The target was the iron dependent repressor metal binding and dimerisation domain-containing protein from Bacillota.

Target sequence (residues cited without a prefix): MIDEKMVQKDDKGIFSLTQKGSECAKEIYEKHCFSYELLVSAGIDDKLAQKEVCKMEHDLSEESFQKLKELFKNMNAPRNR

Starting antibody Fv (heavy chain H: and light chain L:, each numbered sequentially): VH: QVQLQESGPGLVKPSETLSLTCTVSGFSIRFAIFHWVRQAPGKGLEWLGVIDGFGNTKYNTPFTSRLTISVDTSKNQFSLKLSSVTAADTAVYYCARRELMPLDHWGQGTLVTVSS VL: EIVLTQSPDFQSVTPKEKVTITCRASQSVLYSLHWYQQKPDQSPKLLIKHASRLESGIPSRFSGSGSGTDFTLTINSLEAEDAATYYCQQTFQSPSTFGQGTKLEIK

In silico complex, binder last:
Amino acid sequence: MIDEKMVQKDDKGIFSLTQKGSECAKEIYEKHCFSYELLVSAGIDDKLAQKEVCKMEHDLSEESFQKLKELFKNMNAPRNR
Amino acid sequence: QVQLQESGPGLVKPSETLSLTCTVSGFSIRFAIFHWVRQAPGKGLEWLGVIDGFGNTKYNTPFTSRLTISVDTSKNQFSLKLSSVTAADTAVYYCARRELMPLDHWGQGTLVTVSS
Amino acid sequence: EIVLTQSPDFQSVTPKEKVTITCRASQSVLYSLHWYQQKPDQSPKLLIKHASRLESGIPSRFSGSGSGTDFTLTINSLEAEDAATYYCQQTFQSPSTFGQGTKLEIK
């Protein structure tokens, strides 16, 4: 899954993530967390939500994710006086 | 503005059922996710389970046979019942709201003592 | 289940000093590691979410780092009010679990 630009090898042959690889892993993590939380908040049970998250991660653009995140955040924000 | 308040009997006899209610104000629980966490005196935090506004639950493994978490959206409340209690169930019980996994708002907690 | 082991269990600290608390997970939790502060007779308070994100309203002297299995909470220039017990929590896998706690006291 990760290409050569995402990993690096030190003098002892041990692999680690480059900065680009680390940033990509964090973005994937964030997308997964949001997708899962959105599905569960909509009332989808845990087992189905875990299956559907992969579909959402694969098919939705980053722009769509960001817009959905803002919409969801506003809907669930505490109400001010 | 968001407030969670646990309520219920502070003393429960062994073998009986512990029953608590979390009342939420300043926020609708309809699309929210809530957890129950407890803390035995002088001990750390123990996760009990989670519920959403549609009634879907998941429980910590040792409690699956004794724990029931439920929701009443018309009252903006959710509840915990723990059956067959022993002294080991003596703890402060917290309800807490989840936001993107961590628990960002906690109730003040209520001590439940299990004693003869 | 995923066991979280904090270090140290207890630390006596001097104001203005830098304090470091660690949390080690028994298996990778990616970034699903959160930090809470609990003062005596109070409920826990969220400090750091998703390993490194400061919760709104939390002083910037608090920071978090790490991913996978090794995580660190840092208090840069300790204040007297930071005397409390600190807990890490993982939300990567059910059941969610907490570390055993790290108690900080002022010298």

All structures here were computed, and every statement about binding rests on those predictions rather than on measurement.

The starting design served as the template for the first variant, H:M101F, which replaced a CDR-H3 methionine lying against target Y36. Predicted affinity decreased. The complex could not be modelled reliably, so it was unclear how the rigid ring sat in place of the flexible methionine.

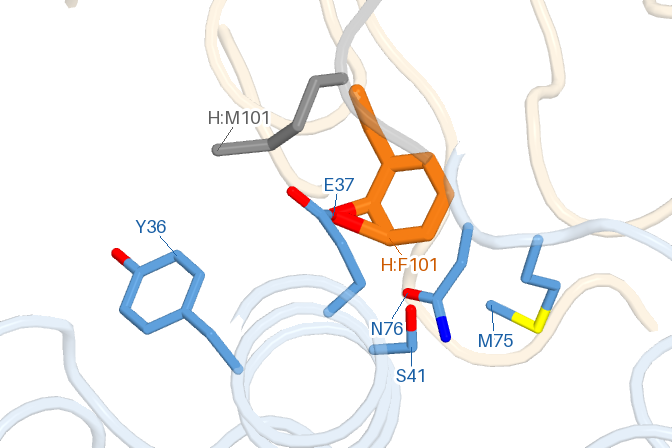
H:M101F near target Y36, E37 and S41, with the old side chain in gray, the new one in orange and target residues in blue. The close-ups each come from a single predicted structure, whose polar contacts are dashed; a bond that most other predictions lack is treated as absent in the text.

In CDR-L2, L:H50V replaced a histidine that both rested against target Y29 and hydrogen-bonded to it. The variant had lower predicted affinity than the template. Its placement was uncertain, but valine has neither a ring nor a polar group, so it probably could not reproduce either interaction.

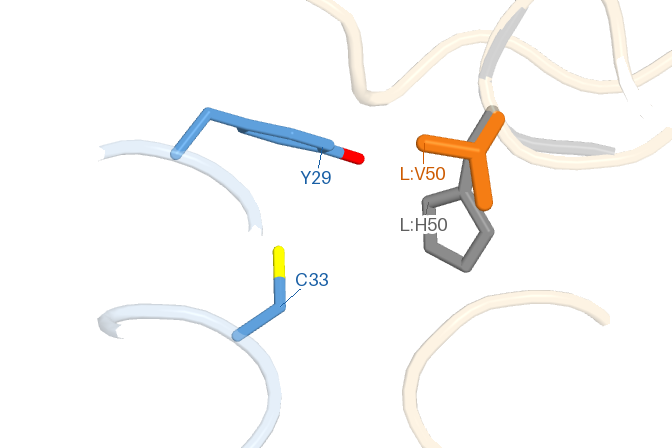
L:H50V overlaid on the template's pose, with target Y29 and C33.

H:R97S shortened a CDR-H3 arginine that only grazed target N76. Predicted affinity stayed about the same, and the template was kept. No dependable structure emerged, though the result suggested that the long, charged side chain contributed little in this template.

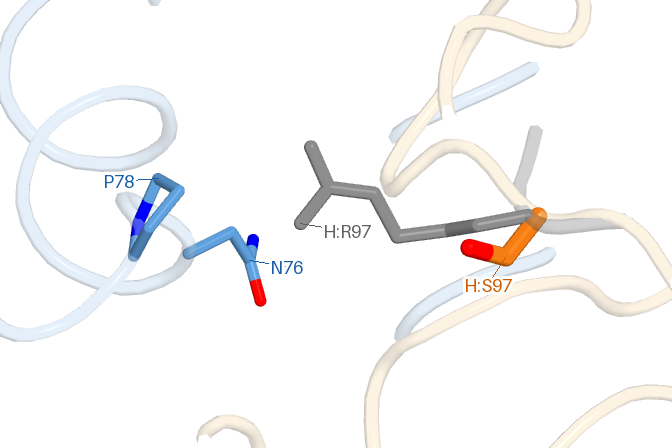
H:R97S overlaid on the template's pose, with target N76 and P78.

The CDR-H2 lysine replaced in H:K58H formed a salt bridge with target D46. There was little change in predicted affinity, and the replacement was not carried forward. Histidine, shorter and mostly neutral, made no lasting contact with the target. The bridge therefore seemed to be worth little, as often happens when water competes for both charges.

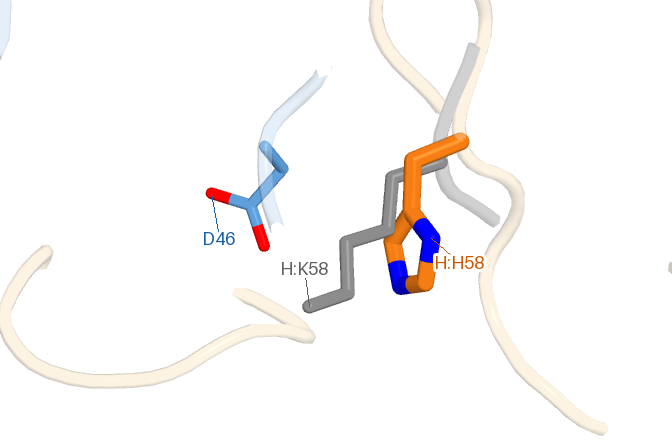
H:K58H beside target D46.

L:S52I put a branched hydrocarbon in place of a CDR-L2 serine that lay just within reach of target K26. This lowered predicted affinity. The modelling gave no trustworthy contacts to explain why, although a bulkier, nonpolar group may be a poor neighbour for a lysine's charged tip.

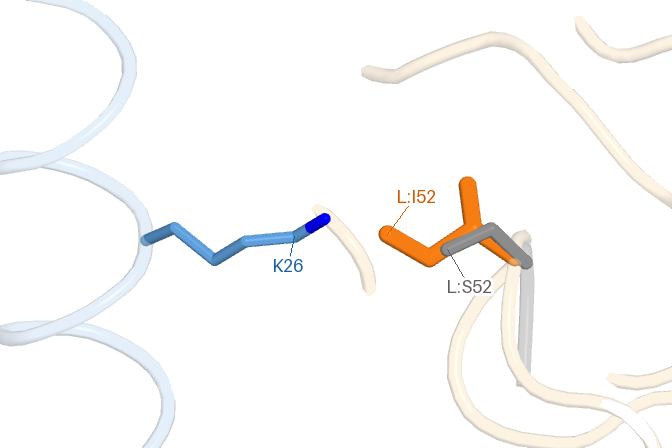
L:S52I superposed on the template's pose, with target K26.

Back in CDR-H3, H:L100T replaced a leucine that nestled against target F34 and E37 while its backbone hydrogen-bonded to E37. Predicted affinity fell. The variant's binding mode was unresolved, but threonine is shorter and more polar, and it likely gave up hydrophobic contact with F34.

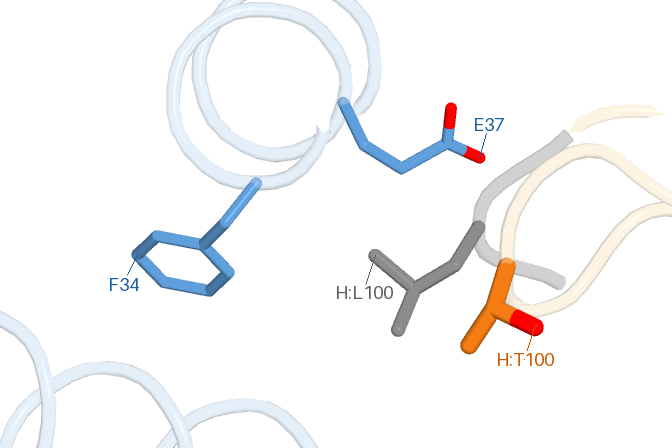
H:L100T superposed on the template's pose, with target F34 and E37.

H:R98N changed another CDR-H3 partner of target E37, an arginine that lay along the glutamate and formed a salt bridge with it. The result was a decrease in predicted affinity. No new contacts could be assigned with confidence. Asparagine lacks both the charge and the reach of arginine, so loss of that close pairing was a plausible cause.

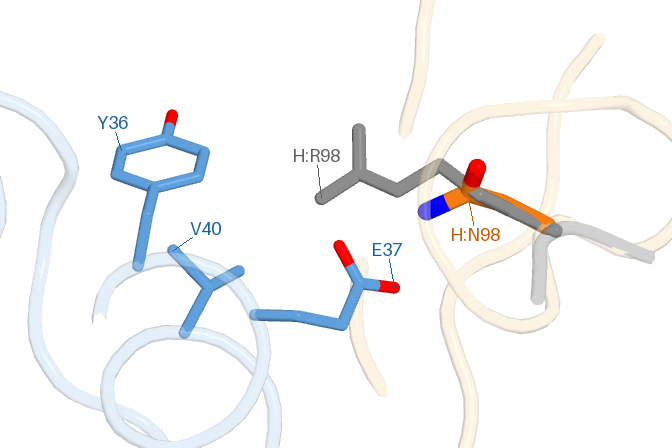
H:R98N overlaid on the template's pose, with target Y36, E37 and V40.

H:F54V removed a CDR-H2 aromatic ring that lay over target A42 and G43, where a helix gives way to a loop. Predicted affinity was essentially unchanged, so the template stood. Valine still touched G43 but no longer reached A42, which suggested that the ring's extra coverage added little.

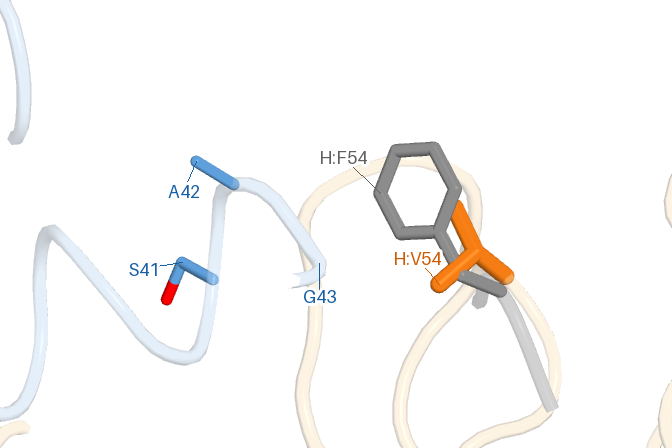
H:F54V next to target S41, A42 and G43.

In CDR-H1, H:I33W enlarged an isoleucine that made hydrophobic contact with target V40. Predicted affinity went down. The variant could not be placed securely on the target. Tryptophan may simply have been too large, since added hydrophobic surface helps only where there is room for it.

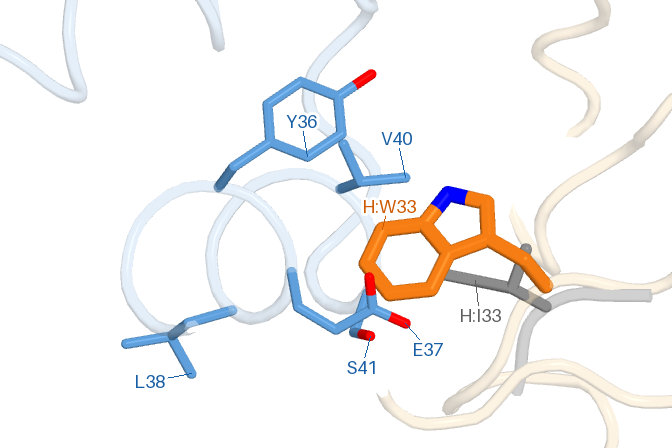
H:I33W superposed on the template's pose, with target E37, V40 and S41.

H:K58R exchanged the lysine that paired with target D46 for another positively charged residue. This variant showed a decrease in predicted affinity, and its structure was too uncertain to interpret. Because histidine had been tolerated here without any salt bridge, a broken bridge alone would not explain the result. Arginine's longer side chain and broad tip may instead have been hard to accommodate.

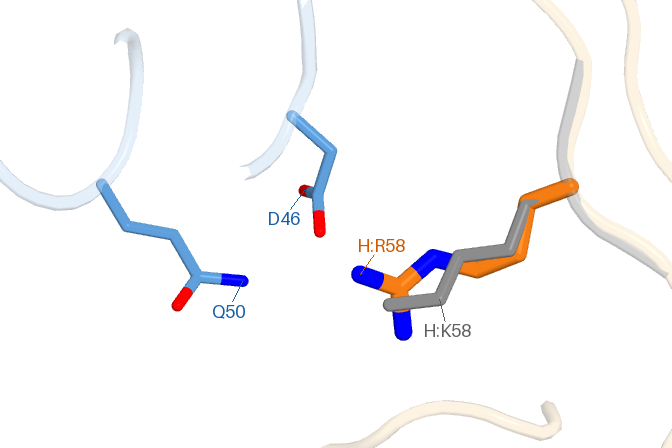
H:K58R overlaid on the template's pose, with target D46 and Q50.

L:R53H replaced a CDR-L2 arginine that formed a salt bridge with target E30. Predicted affinity dropped below that of the template. Although no reliable structure was obtained, a short, mostly uncharged histidine would be unlikely to sustain the pairing. This bridge appeared to matter more than the one to D46.

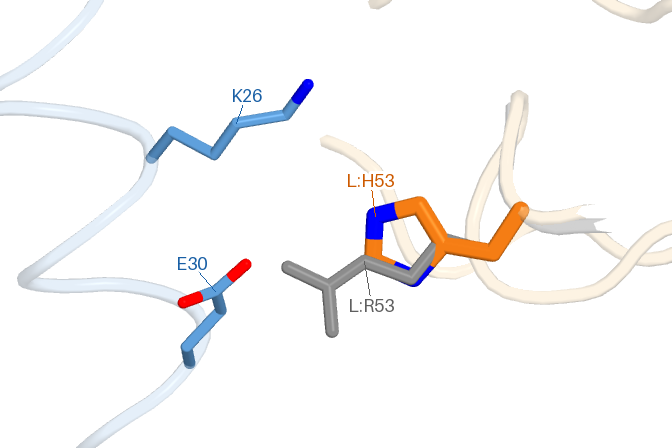
L:R53H superposed on the template's pose, with target K26 and E30.

H:D52T put a neutral residue in place of a CDR-H2 aspartate that only brushed target V40 and G43. Predicted affinity increased greatly, and this variant became the template. Threonine itself made just a glancing contact with V40, while on the other chain L:S52 gained a hydrogen bond to target K26. The local contacts did not explain so large a change. One possibility was that aspartate had paid to shed water beside an uncharged patch that offered it no partner, and that removing the charge let the whole antibody settle better.

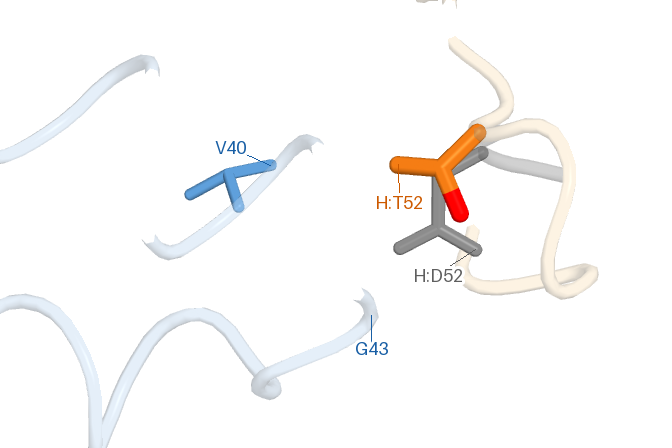
H:D52T beside target V40 and G43.

On the new template, H:E99Y replaced a CDR-H3 glutamate in marginal contact with target E37 and K73. Predicted affinity rose again, and the replacement was carried forward alongside H:D52T. Tyrosine lay against target F72 and N76. Its ring probably supplied useful nonpolar contact, and removing a negative charge near E37 may also have helped.

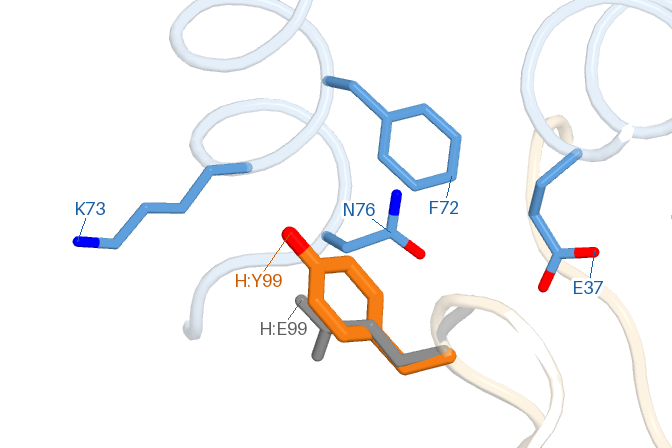
H:E99Y among target E37, F72, K73 and N76.

H:M101F was then made on the template carrying both replacements, where the methionine touched target Y36 and hydrogen-bonded to E37 through its backbone. This time predicted affinity held about level, and methionine was retained. Phenylalanine kept the backbone bond and contacted target C33, Y36 and E37, while the backbone of H:F31 gained a hydrogen bond to target S41. The added contacts brought no clear benefit. Since the same replacement had lowered predicted affinity in the starting design, its effect seemed to depend on the surrounding residues.

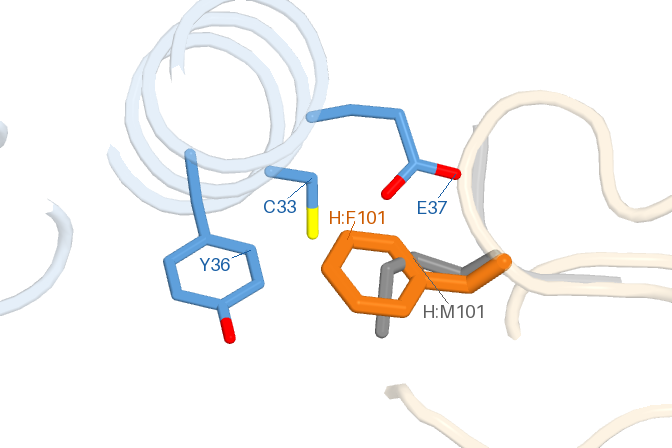
H:M101F with target C33, Y36 and E37.

H:A32K lengthened a CDR-H1 alanine that had no consistent contact with the target. Predicted affinity hardly moved, and the template was left as it was. Lysine hydrogen-bonded to the backbone of target M75 and leaned on N76, and H:R97 gained a hydrogen bond to N76. The cost of immobilising and partly dehydrating a flexible, charged side chain may have offset these contacts.

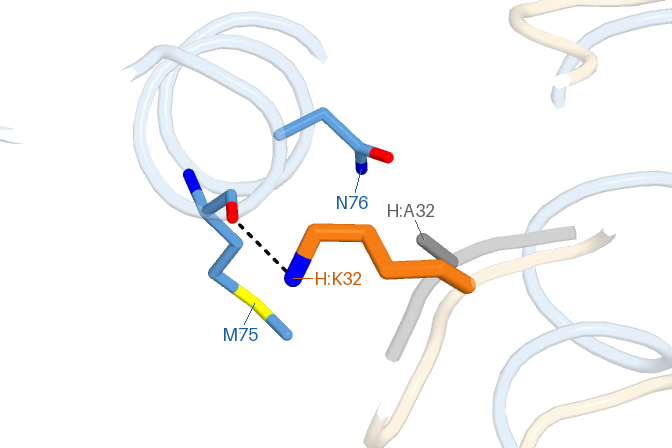
H:A32K near target M75 and N76.

The best design overall carried H:D52T and H:E99Y. Its predicted affinity was far higher than that of the starting design, and its interface was modelled with moderate confidence.

Final antibody Fv: VH: QVQLQESGPGLVKPSETLSLTCTVSGFSIRFAIFHWVRQAPGKGLEWLGVITGFGNTKYNTPFTSRLTISVDTSKNQFSLKLSSVTAADTAVYYCARRYLMPLDHWGQGTLVTVSS VL: EIVLTQSPDFQSVTPKEKVTITCRASQSVLYSLHWYQQKPDQSPKLLIKHASRLESGIPSRFSGSGSGTDFTLTINSLEAEDAATYYCQQTFQSPSTFGQGTKLEIK

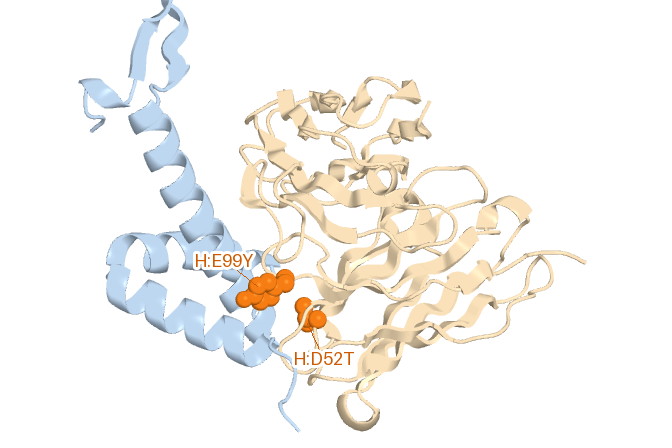
The final complex, with the target in pale blue, the antibody in pale orange and the side chains from H:D52T and H:E99Y as orange spheres.

Taken together, the predictions favored a binder whose CDR-H3 gripped target E37 and covered the aromatic residues nearby. That meant a long, positive side chain at H:R98 to pair with E37, a hydrophobic one at H:L100 against F34 and F72, and an aromatic one at H:Y99 against F72 and N76. Beside target V40, they favored a small, neutral residue at H:T52 and a medium-sized hydrophobic one at H:I33. In the light chain, they preferred a polar ring at L:H50 for Y29, a small hydrogen-bonding residue at L:S52 for K26, and arginine at L:R53 for E30.

The predictions argued against acidic residues at heavy-chain positions 52 and 99, tryptophan in place of H:I33, arginine in place of H:K58, and a bulky nonpolar group in place of L:S52. They also disfavored the smaller residues tried at H:R98, H:L100, L:H50 and L:R53. H:A32, H:F54 and H:R97 each tolerated the replacement tried, and phenylalanine offered no advantage over H:M101, so extra contacts alone were not enough to raise predicted affinity.